User: The target is a RidA family protein with this sequence: MRELIQTENAPNAVGTYSQAVSAGGFLYTSGQVGINPATGKMVSNDVKPQCLQVLKNILAILEAKNLSLVNIVKLNVYLKDLNDFSILNETFIEFFGKTNFPARSTVEVAGLPLGARVEIDCIAIES

The starting minibinder is: DEEGGGEEPESLAELREALKRAKKIEDMDEFVRAMRRILRRAIASGVSESLVQSLRNVRDLREAPYALRFSIDLLIKKMR

The two are predicted to dock like this:
């Protein structure tokens, strides 16, 4: 049976989706963009502040199930501009530290919600 | 007038304050020692398993400084 996950520490799901769904020993987040949940607004026009906020939003969703970064199995990253790839990597080092990175896919997309420059979704294991 | 309003268990409030002090520690060895002590106090005080797991998660973020600081803030908020 699946469980719908919600926390006020990440942007509210205001459409036809949940912040995350837990099923079969895994947690699946919706894609996160760089919205500050306290203000409801994009934190910056720049990709690095947006990426940090995205990772904070994902971590907040994981913490709602008492999970943390070590539980992340896969991140799917969607960039508006693939030239931001090096900034993405620098941000990941700052956020995750230097080792034990999850699996990751990164692609360029034609558009993202709300004019975002980055969106990330997450699959985590609940063990 | 003040009966029952806004009171939290003394052990939880003490743990929350200890965590706020630990957040200010810049030396990682000192931080890890502080977190181990807070975790031992939490277990001895019989706090929820959810809180114990959250404290373990924070301890394990010692090599991820941005995630660590954010997780401490989340945990402090949950302890209110």
């Amino acid at each position: 049976m699946r469980e719908l996950i919600q926390t006020e520490n990440a942007p509210n799901a205001v459409g036809t989706y949940s912040q995350a769904v837990s099923a079969g020993g895994f947690l699946y987040t919706s894609g996160q963009v760089g919205i500050n949940p306290a203000t409801g607004k994009m934190v910056s026009n720049d990709v690095k502040p947006q990426c940090l906020q995205v990772l904070k939003n994902i971590l907040a969703i994981l913490e709602a199930k008492n999970l943390s970064l070590v539980n992340i199995v896969k991140l799917n990253v969607y960039l508006k501009d693939l030239n931001d790839f090096s900034i993405l990597n620098e941000t990941f080092i700052e956020f995750f530290g230097k080792t034990n990175f999850p699996a990751r896919s990164t692609v360029e997309v034609a558009g993202l919600p709300l004019g975002a420059r980055v969106e990330i979704d997450c699959i985590a294991i609940e063990s | 007038d003040e009966e029952g309003g806004g009171e939290e268990p003394e052990s939880l409030a003490e743990l929350r304050e200890a965590l706020k002090r630990a957040k200010k520690i810049e030396d990682m060895d000192e931080f890890v020692r502080a977190m181990r002590r807070i975790l031992r106090r939490a277990i001895a005080s019989g706090v929820s398993e959810s809180l114990v797991q959250s404290l373990r998660n924070v301890r394990d973020l010692r090599e991820a400084p941005y995630a660590l600081r954010f997780s401490i803030d989340l945990l402090i908020k949950k302890m209110r």

Model: All structures and binding changes here are computed predictions, unconfirmed by measurement.

User: Determine whether predicted binding rises with alanine in place of the binder's Leu61.

Model: No, predicted binding falls. Leu61, in helix 3, rests against the target's Leu69, and with alanine the binder has no reliable placement. The shorter side chain probably gives up a useful hydrophobic contact.

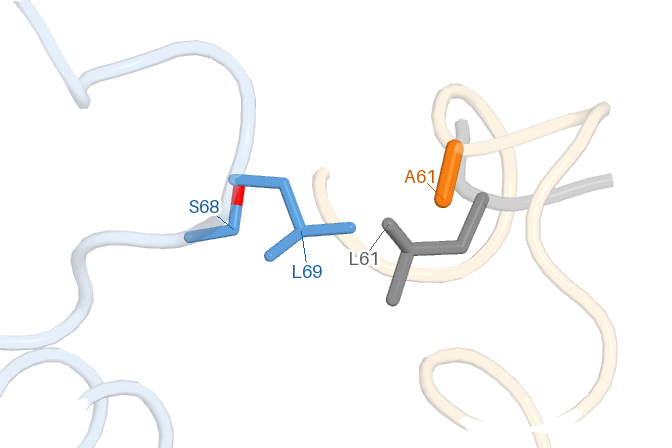
Alanine (orange) replaces Leu61 (gray) near the target's Ser68 and Leu69 (blue). In every panel, a dashed line is a polar contact in that particular model; the text follows the consensus of the predictions, so the two can differ.

User: Is weaker binding expected with isoleucine in place of the binder's Tyr66?

Model: No, better binding is expected, and this variant becomes the baseline. Both side chains reach from helix 4 to the target's Glu94 and Phe95. Since the partners are unchanged, a compact, nonpolar residue may simply fit them better.

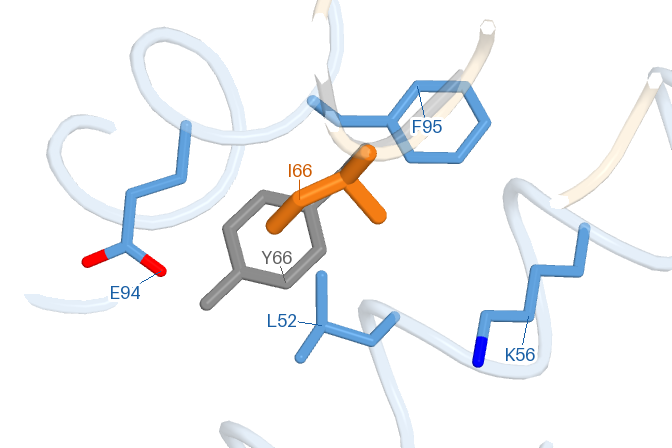
Isoleucine replaces Tyr66 beside the target's Glu94 and Phe95.

User: Is a binder with asparagine in place of Gln53 and phenylalanine in place of Ala67 predicted to bind more strongly?

Model: No, it is predicted to bind far more weakly. In the baseline, Gln53 meets the target's Asn66, and Ala67 nestles against the target's Leu69 and Phe95. The variant's placement is uncertain. The ring may overcrowd that spot, but neither substitution is isolated.

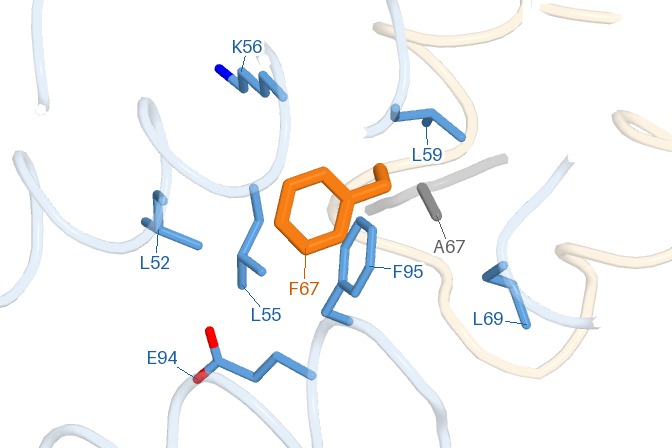
Phenylalanine replaces Ala67 near the target's Leu59, Leu69 and Phe95.

User: Will leucine in place of Ala64 let the binder engage the target more strongly?

Model: No, less strongly, by prediction. This loop position still touches the target's Phe96, but the binder's Ala67 parts from the target's Leu69. The extra bulk may shift how the binder sits.

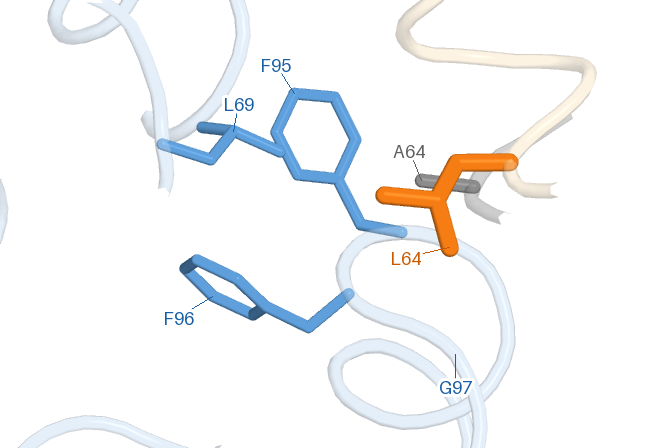
Leucine replaces Ala64 near the target's Leu69 and Phe96.

User: Is binding preserved, improved or reduced when the binder has both leucine in place of Ala64 and methionine in place of Ile66?

Model: Predicted binding is greatly reduced. The original residues cover the target's Glu94, Phe95 and Phe96, whereas the variant yields no dependable complex. Leucine alone costs less, so methionine seems to add harm, at least in this pairing.

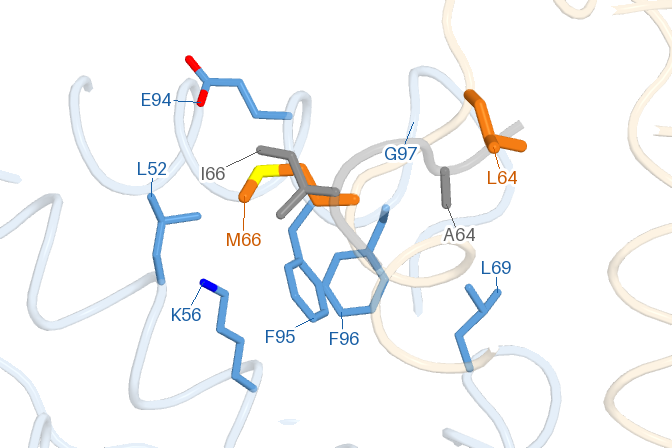
Leucine and methionine replace Ala64 and Ile66 near the target's Glu94, Phe95 and Phe96.

User: Rate serine in place of the binder's Lys77.

Model: Most likely harmful, as modelled binding weakens. Lys77, in helix 4, hydrogen-bonds to Asn9 in a target loop. Serine only grazes that residue and is presumably too short to make the bond.

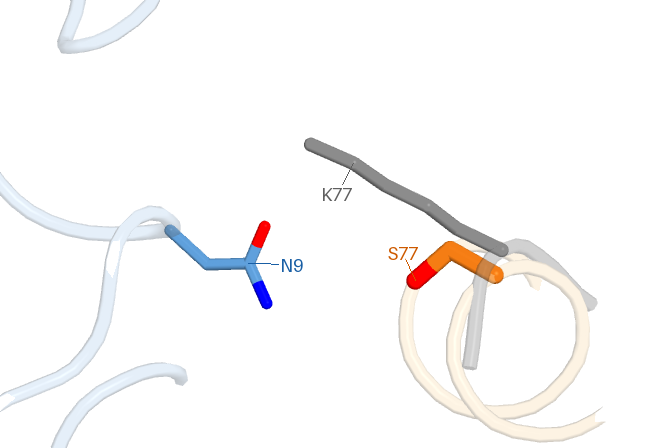
Serine replaces Lys77 near the target's Asn9.

User: Determine whether predicted binding rises with isoleucine in place of Leu55 and aspartate in place of Glu63, both in the binder.

Model: Yes, predicted binding rises, and both join the baseline. Position 55, in helix 3, has no lasting target contact before or after. Loop position 63 keeps brushing the target's Phe96 and Gly97, and trades a faint touch on the target's Thr99 for one on Lys98. These contacts do not explain the gain or apportion it.

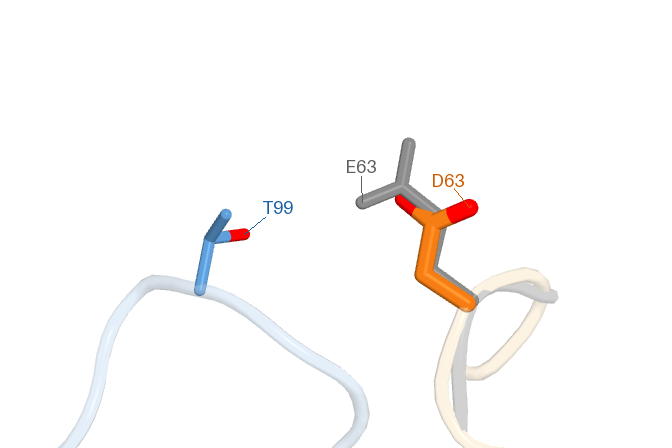
Aspartate replaces the binder's Glu63 near the target's Thr99.

User: Is weaker binding expected with phenylalanine in place of the binder's Ala64?

Model: Yes, much weaker binding is predicted. As with leucine, contact with the target's Phe96 survives while the binder's Ala67 loses the target's Leu69. Both larger residues do worse than alanine, suggesting that room here is limited.

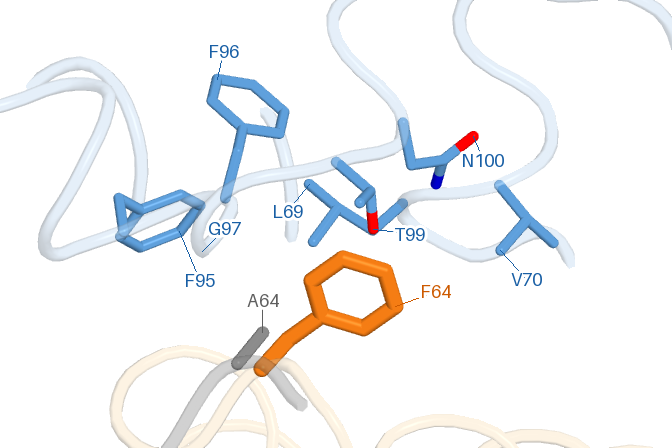
Phenylalanine replaces Ala64 near the target's Leu69, Phe95 and Phe96.

User: Is the variant with glutamate in place of the binder's Lys24 predicted to bind more strongly?

Model: No, it is predicted to bind more weakly. Neither residue at this helix 1 position holds a target contact. Elsewhere, the binder's Leu74 gains contact with the target's Glu63, and the binder's Lys78 hydrogen-bonds to the target's Asn66. Those additions leave the decline unexplained.

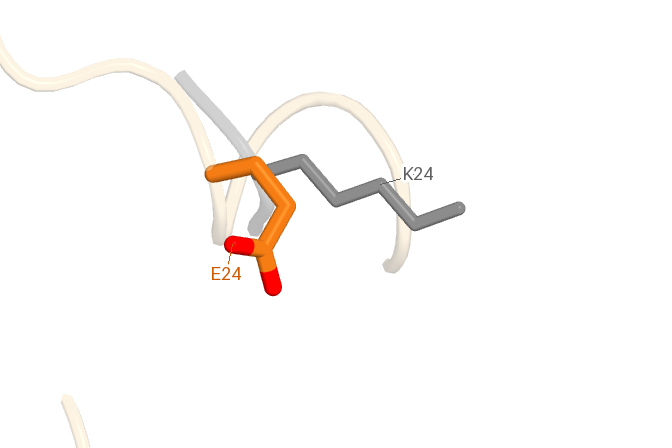
Glutamate replaces Lys24, with no target residue nearby.

User: Will alanine in place of both Met28 and Leu68 let the binder engage the target more strongly?

Model: Yes, stronger engagement is predicted, making this the baseline. Neither position, in helices 2 and 4 respectively, consistently touches the target before or after, so the cause is unclear. The binder's Ala67 also loses the target's Leu69, so that contact appears dispensable.

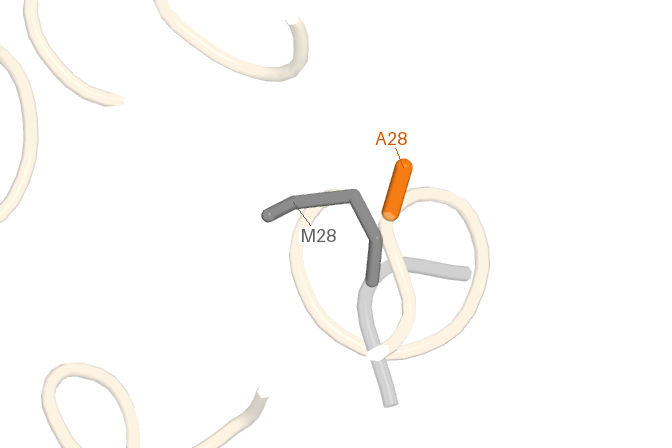
Alanine replaces Met28, with no target residue nearby.

User: Is binding preserved, improved or reduced with aspartate in place of the binder's Phe70?

Model: Sharply reduced, according to the prediction. Phe70, in helix 4, lies across the target's Lys56, Leu59 and Ala60. Aspartate keeps only the lysine, forming a salt bridge, and the binder's Ser71 loses a hydrogen bond to the target's Glu63. Although the binder's Leu74 picks up the target's Leu59 and Glu63, a charge pair seems a poor trade for the ring's broad nonpolar surface.

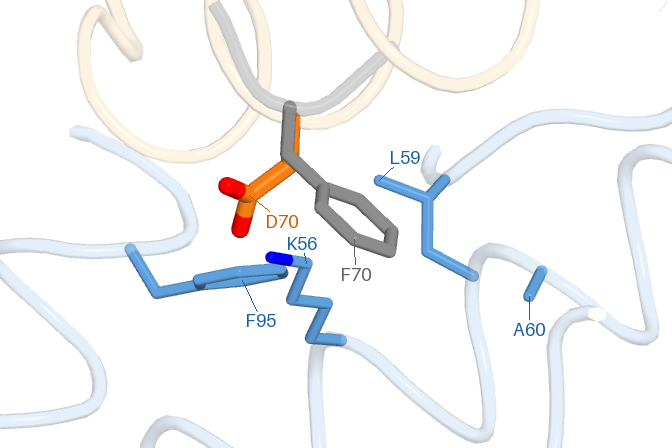
Aspartate replaces Phe70 near the target's Lys56, Leu59 and Ala60.

User: Rate a binder with leucine in place of Ala22 and valine in place of Leu74.

Model: Most likely very harmful, with far lower predicted binding. Position 22, in helix 1, has no regular target partner either way. Leu74 spans the target's Asn9 and Ala60, while valine reaches only the asparagine. Lost reach could matter, though either substitution may be responsible.

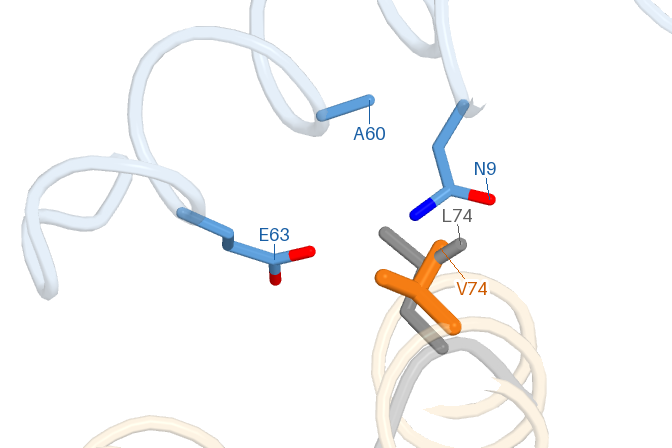
Valine replaces Leu74 near the target's Asn9, Ala60 and Glu63.

User: Determine whether predicted binding rises when the binder has phenylalanine in place of Leu61 and tyrosine in place of Phe70.

Model: No, computed binding falls steeply. Position 61 still meets the target's Leu69, and the binder's Lys77 adds packing against the target's Asn9. Tyrosine, however, retains only the target's Lys56, losing Leu59 and Ala60. Its hydroxyl may suit that nonpolar patch poorly, but the two substitutions' effects cannot be separated.

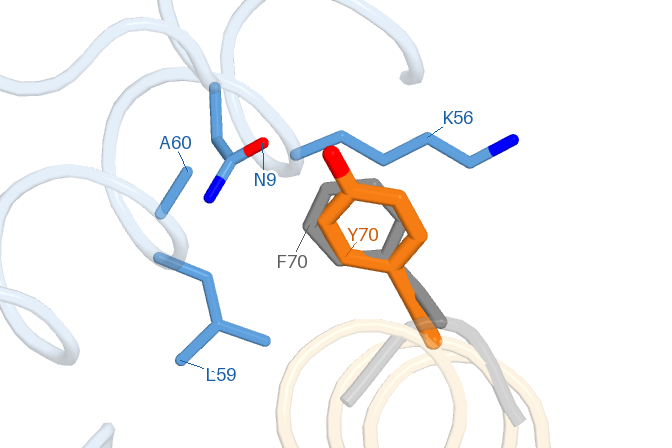
Tyrosine replaces Phe70 near the target's Lys56, Leu59 and Ala60.

User: Is weaker binding expected with tryptophan in place of the binder's Lys77?

Model: Yes, weaker binding is predicted. Tryptophan leans on the target's Glu8 and gives up the hydrogen bond to the target's Asn9. Serine loses that bond too, which suggests it is worth keeping.

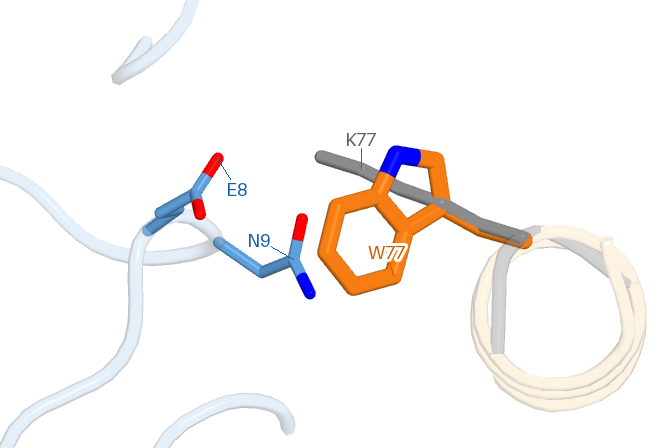
Tryptophan replaces Lys77 beside the target's Glu8 and Asn9.

User: Is the variant with valine in place of the binder's Phe70 predicted to bind more strongly?

Model: No, it is predicted to bind much more weakly. Valine keeps the target's Lys56 and Leu59 but misses Ala60. New contacts from the binder's Ala67 and Leu74 to the target's Leu69 and Glu63, respectively, do not compensate. Hydrophobicity alone seems insufficient without the ring's size and shape.

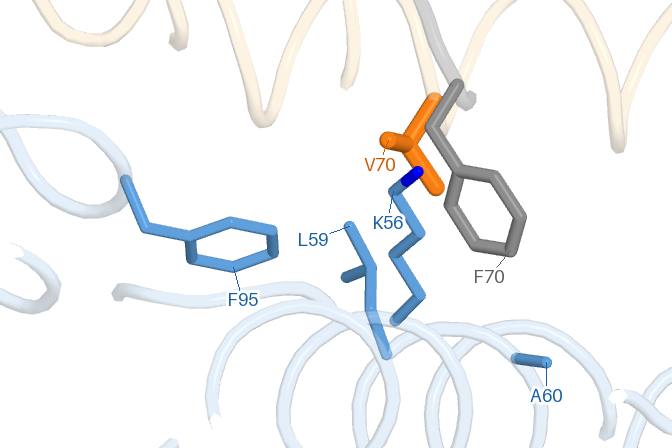
Valine replaces Phe70 near the target's Lys56, Leu59 and Ala60.

User: Will leucine in place of Ala67 and arginine in place of Lys77 let the binder engage the target more strongly?

Model: No, far weaker engagement is expected. In the baseline, Ala67 sits against the target's Phe95 and Lys77 bonds to the target's Asn9. The variant cannot be placed reliably. Crowding at 67 would also fit the earlier phenylalanine result, though both variants carry a second substitution.

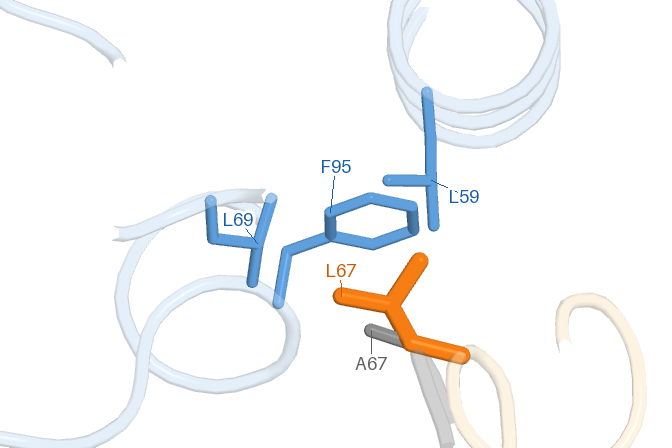
Leucine replaces Ala67 near the target's Leu59, Leu69 and Phe95.

User: Is binding preserved, improved or reduced when the binder has valine in place of Phe70 and threonine in place of Ser71?

Model: Modelled binding is greatly reduced. Valine again misses the target's Ala60. Threonine only skims the target's Leu59 and Glu63, losing serine's hydrogen bond to the glutamate, which now bonds to the binder's Ser54. Valine alone already brings a large drop, and threonine does not rescue it.

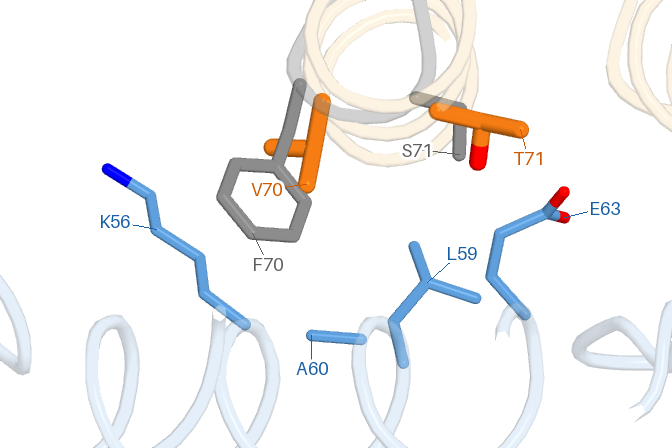
Valine and threonine replace Phe70 and Ser71 near the target's Lys56, Leu59, Ala60 and Glu63.

User: Rate a binder with glycine in place of Gln53 and alanine in place of Asp63.

Model: Very harmful, most likely, as predicted binding drops sharply. Gln53 rests on the target's Asn66, which glycine hardly reaches, and glycine may also loosen helix 3. Position 63 stays peripheral, brushing the target's Gly97 and now Phe96 too. Each substitution's share is unknown.

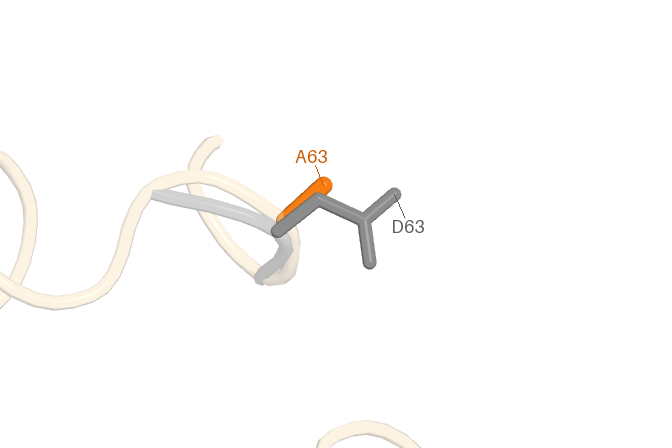
Alanine replaces the binder's Asp63, with no target residue close enough to show.

User: Which design is best overall, and what does this target want from a binder?

Model: The best design is: DEEGGGEEPESLAELREALKRAKKIEDADEFVRAMRRILRRAIASGVSESLVQSIRNVRDLRDAPIAARFSIDLLIKKMR

It carries isoleucine in place of Tyr66 and Leu55, aspartate in place of Glu63, and alanine in place of Met28 and Leu68. It is predicted to bind far better than the starting design, with a confidently modelled interface.

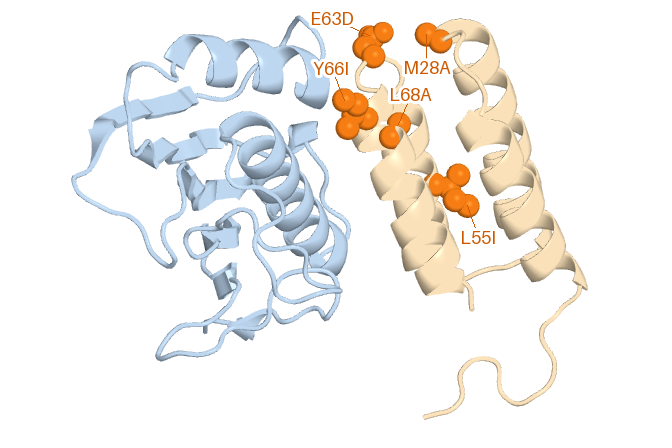
The final complex shows the target in pale blue, the binder in pale orange and the changed side chains as orange spheres.

The predictions favor an interface carried by binder helices 3 and 4. In helix 4, they favor phenylalanine at 70 across the target's Lys56, Leu59 and Ala60, and isoleucine over tyrosine at 66 against the target's Glu94 and Phe95. Leucine suits 61, on the target's Leu69, and probably 74, on the target's Asn9 and Ala60. Small alanines suit loop position 64 and probably 67, facing the target's Phe96 and Phe95 respectively.

Polar contacts surround this packing. The binder's Ser50, Ser54 and Asn57 hydrogen-bond to the target's Asn66, with the binder's Gln53 alongside, and the binder's Ser71 bonds to the target's Glu63, though none of these is tested alone. Lysine is favored at 77 for reaching the target's Asn9.

The predictions argue against shrinking or charging position 70, adding bulk at 64 and probably 67, trimming Leu61, or sacrificing the Lys77 bond. Substitutions outside the main interface can move predicted binding either way, so contacts alone are an incomplete guide.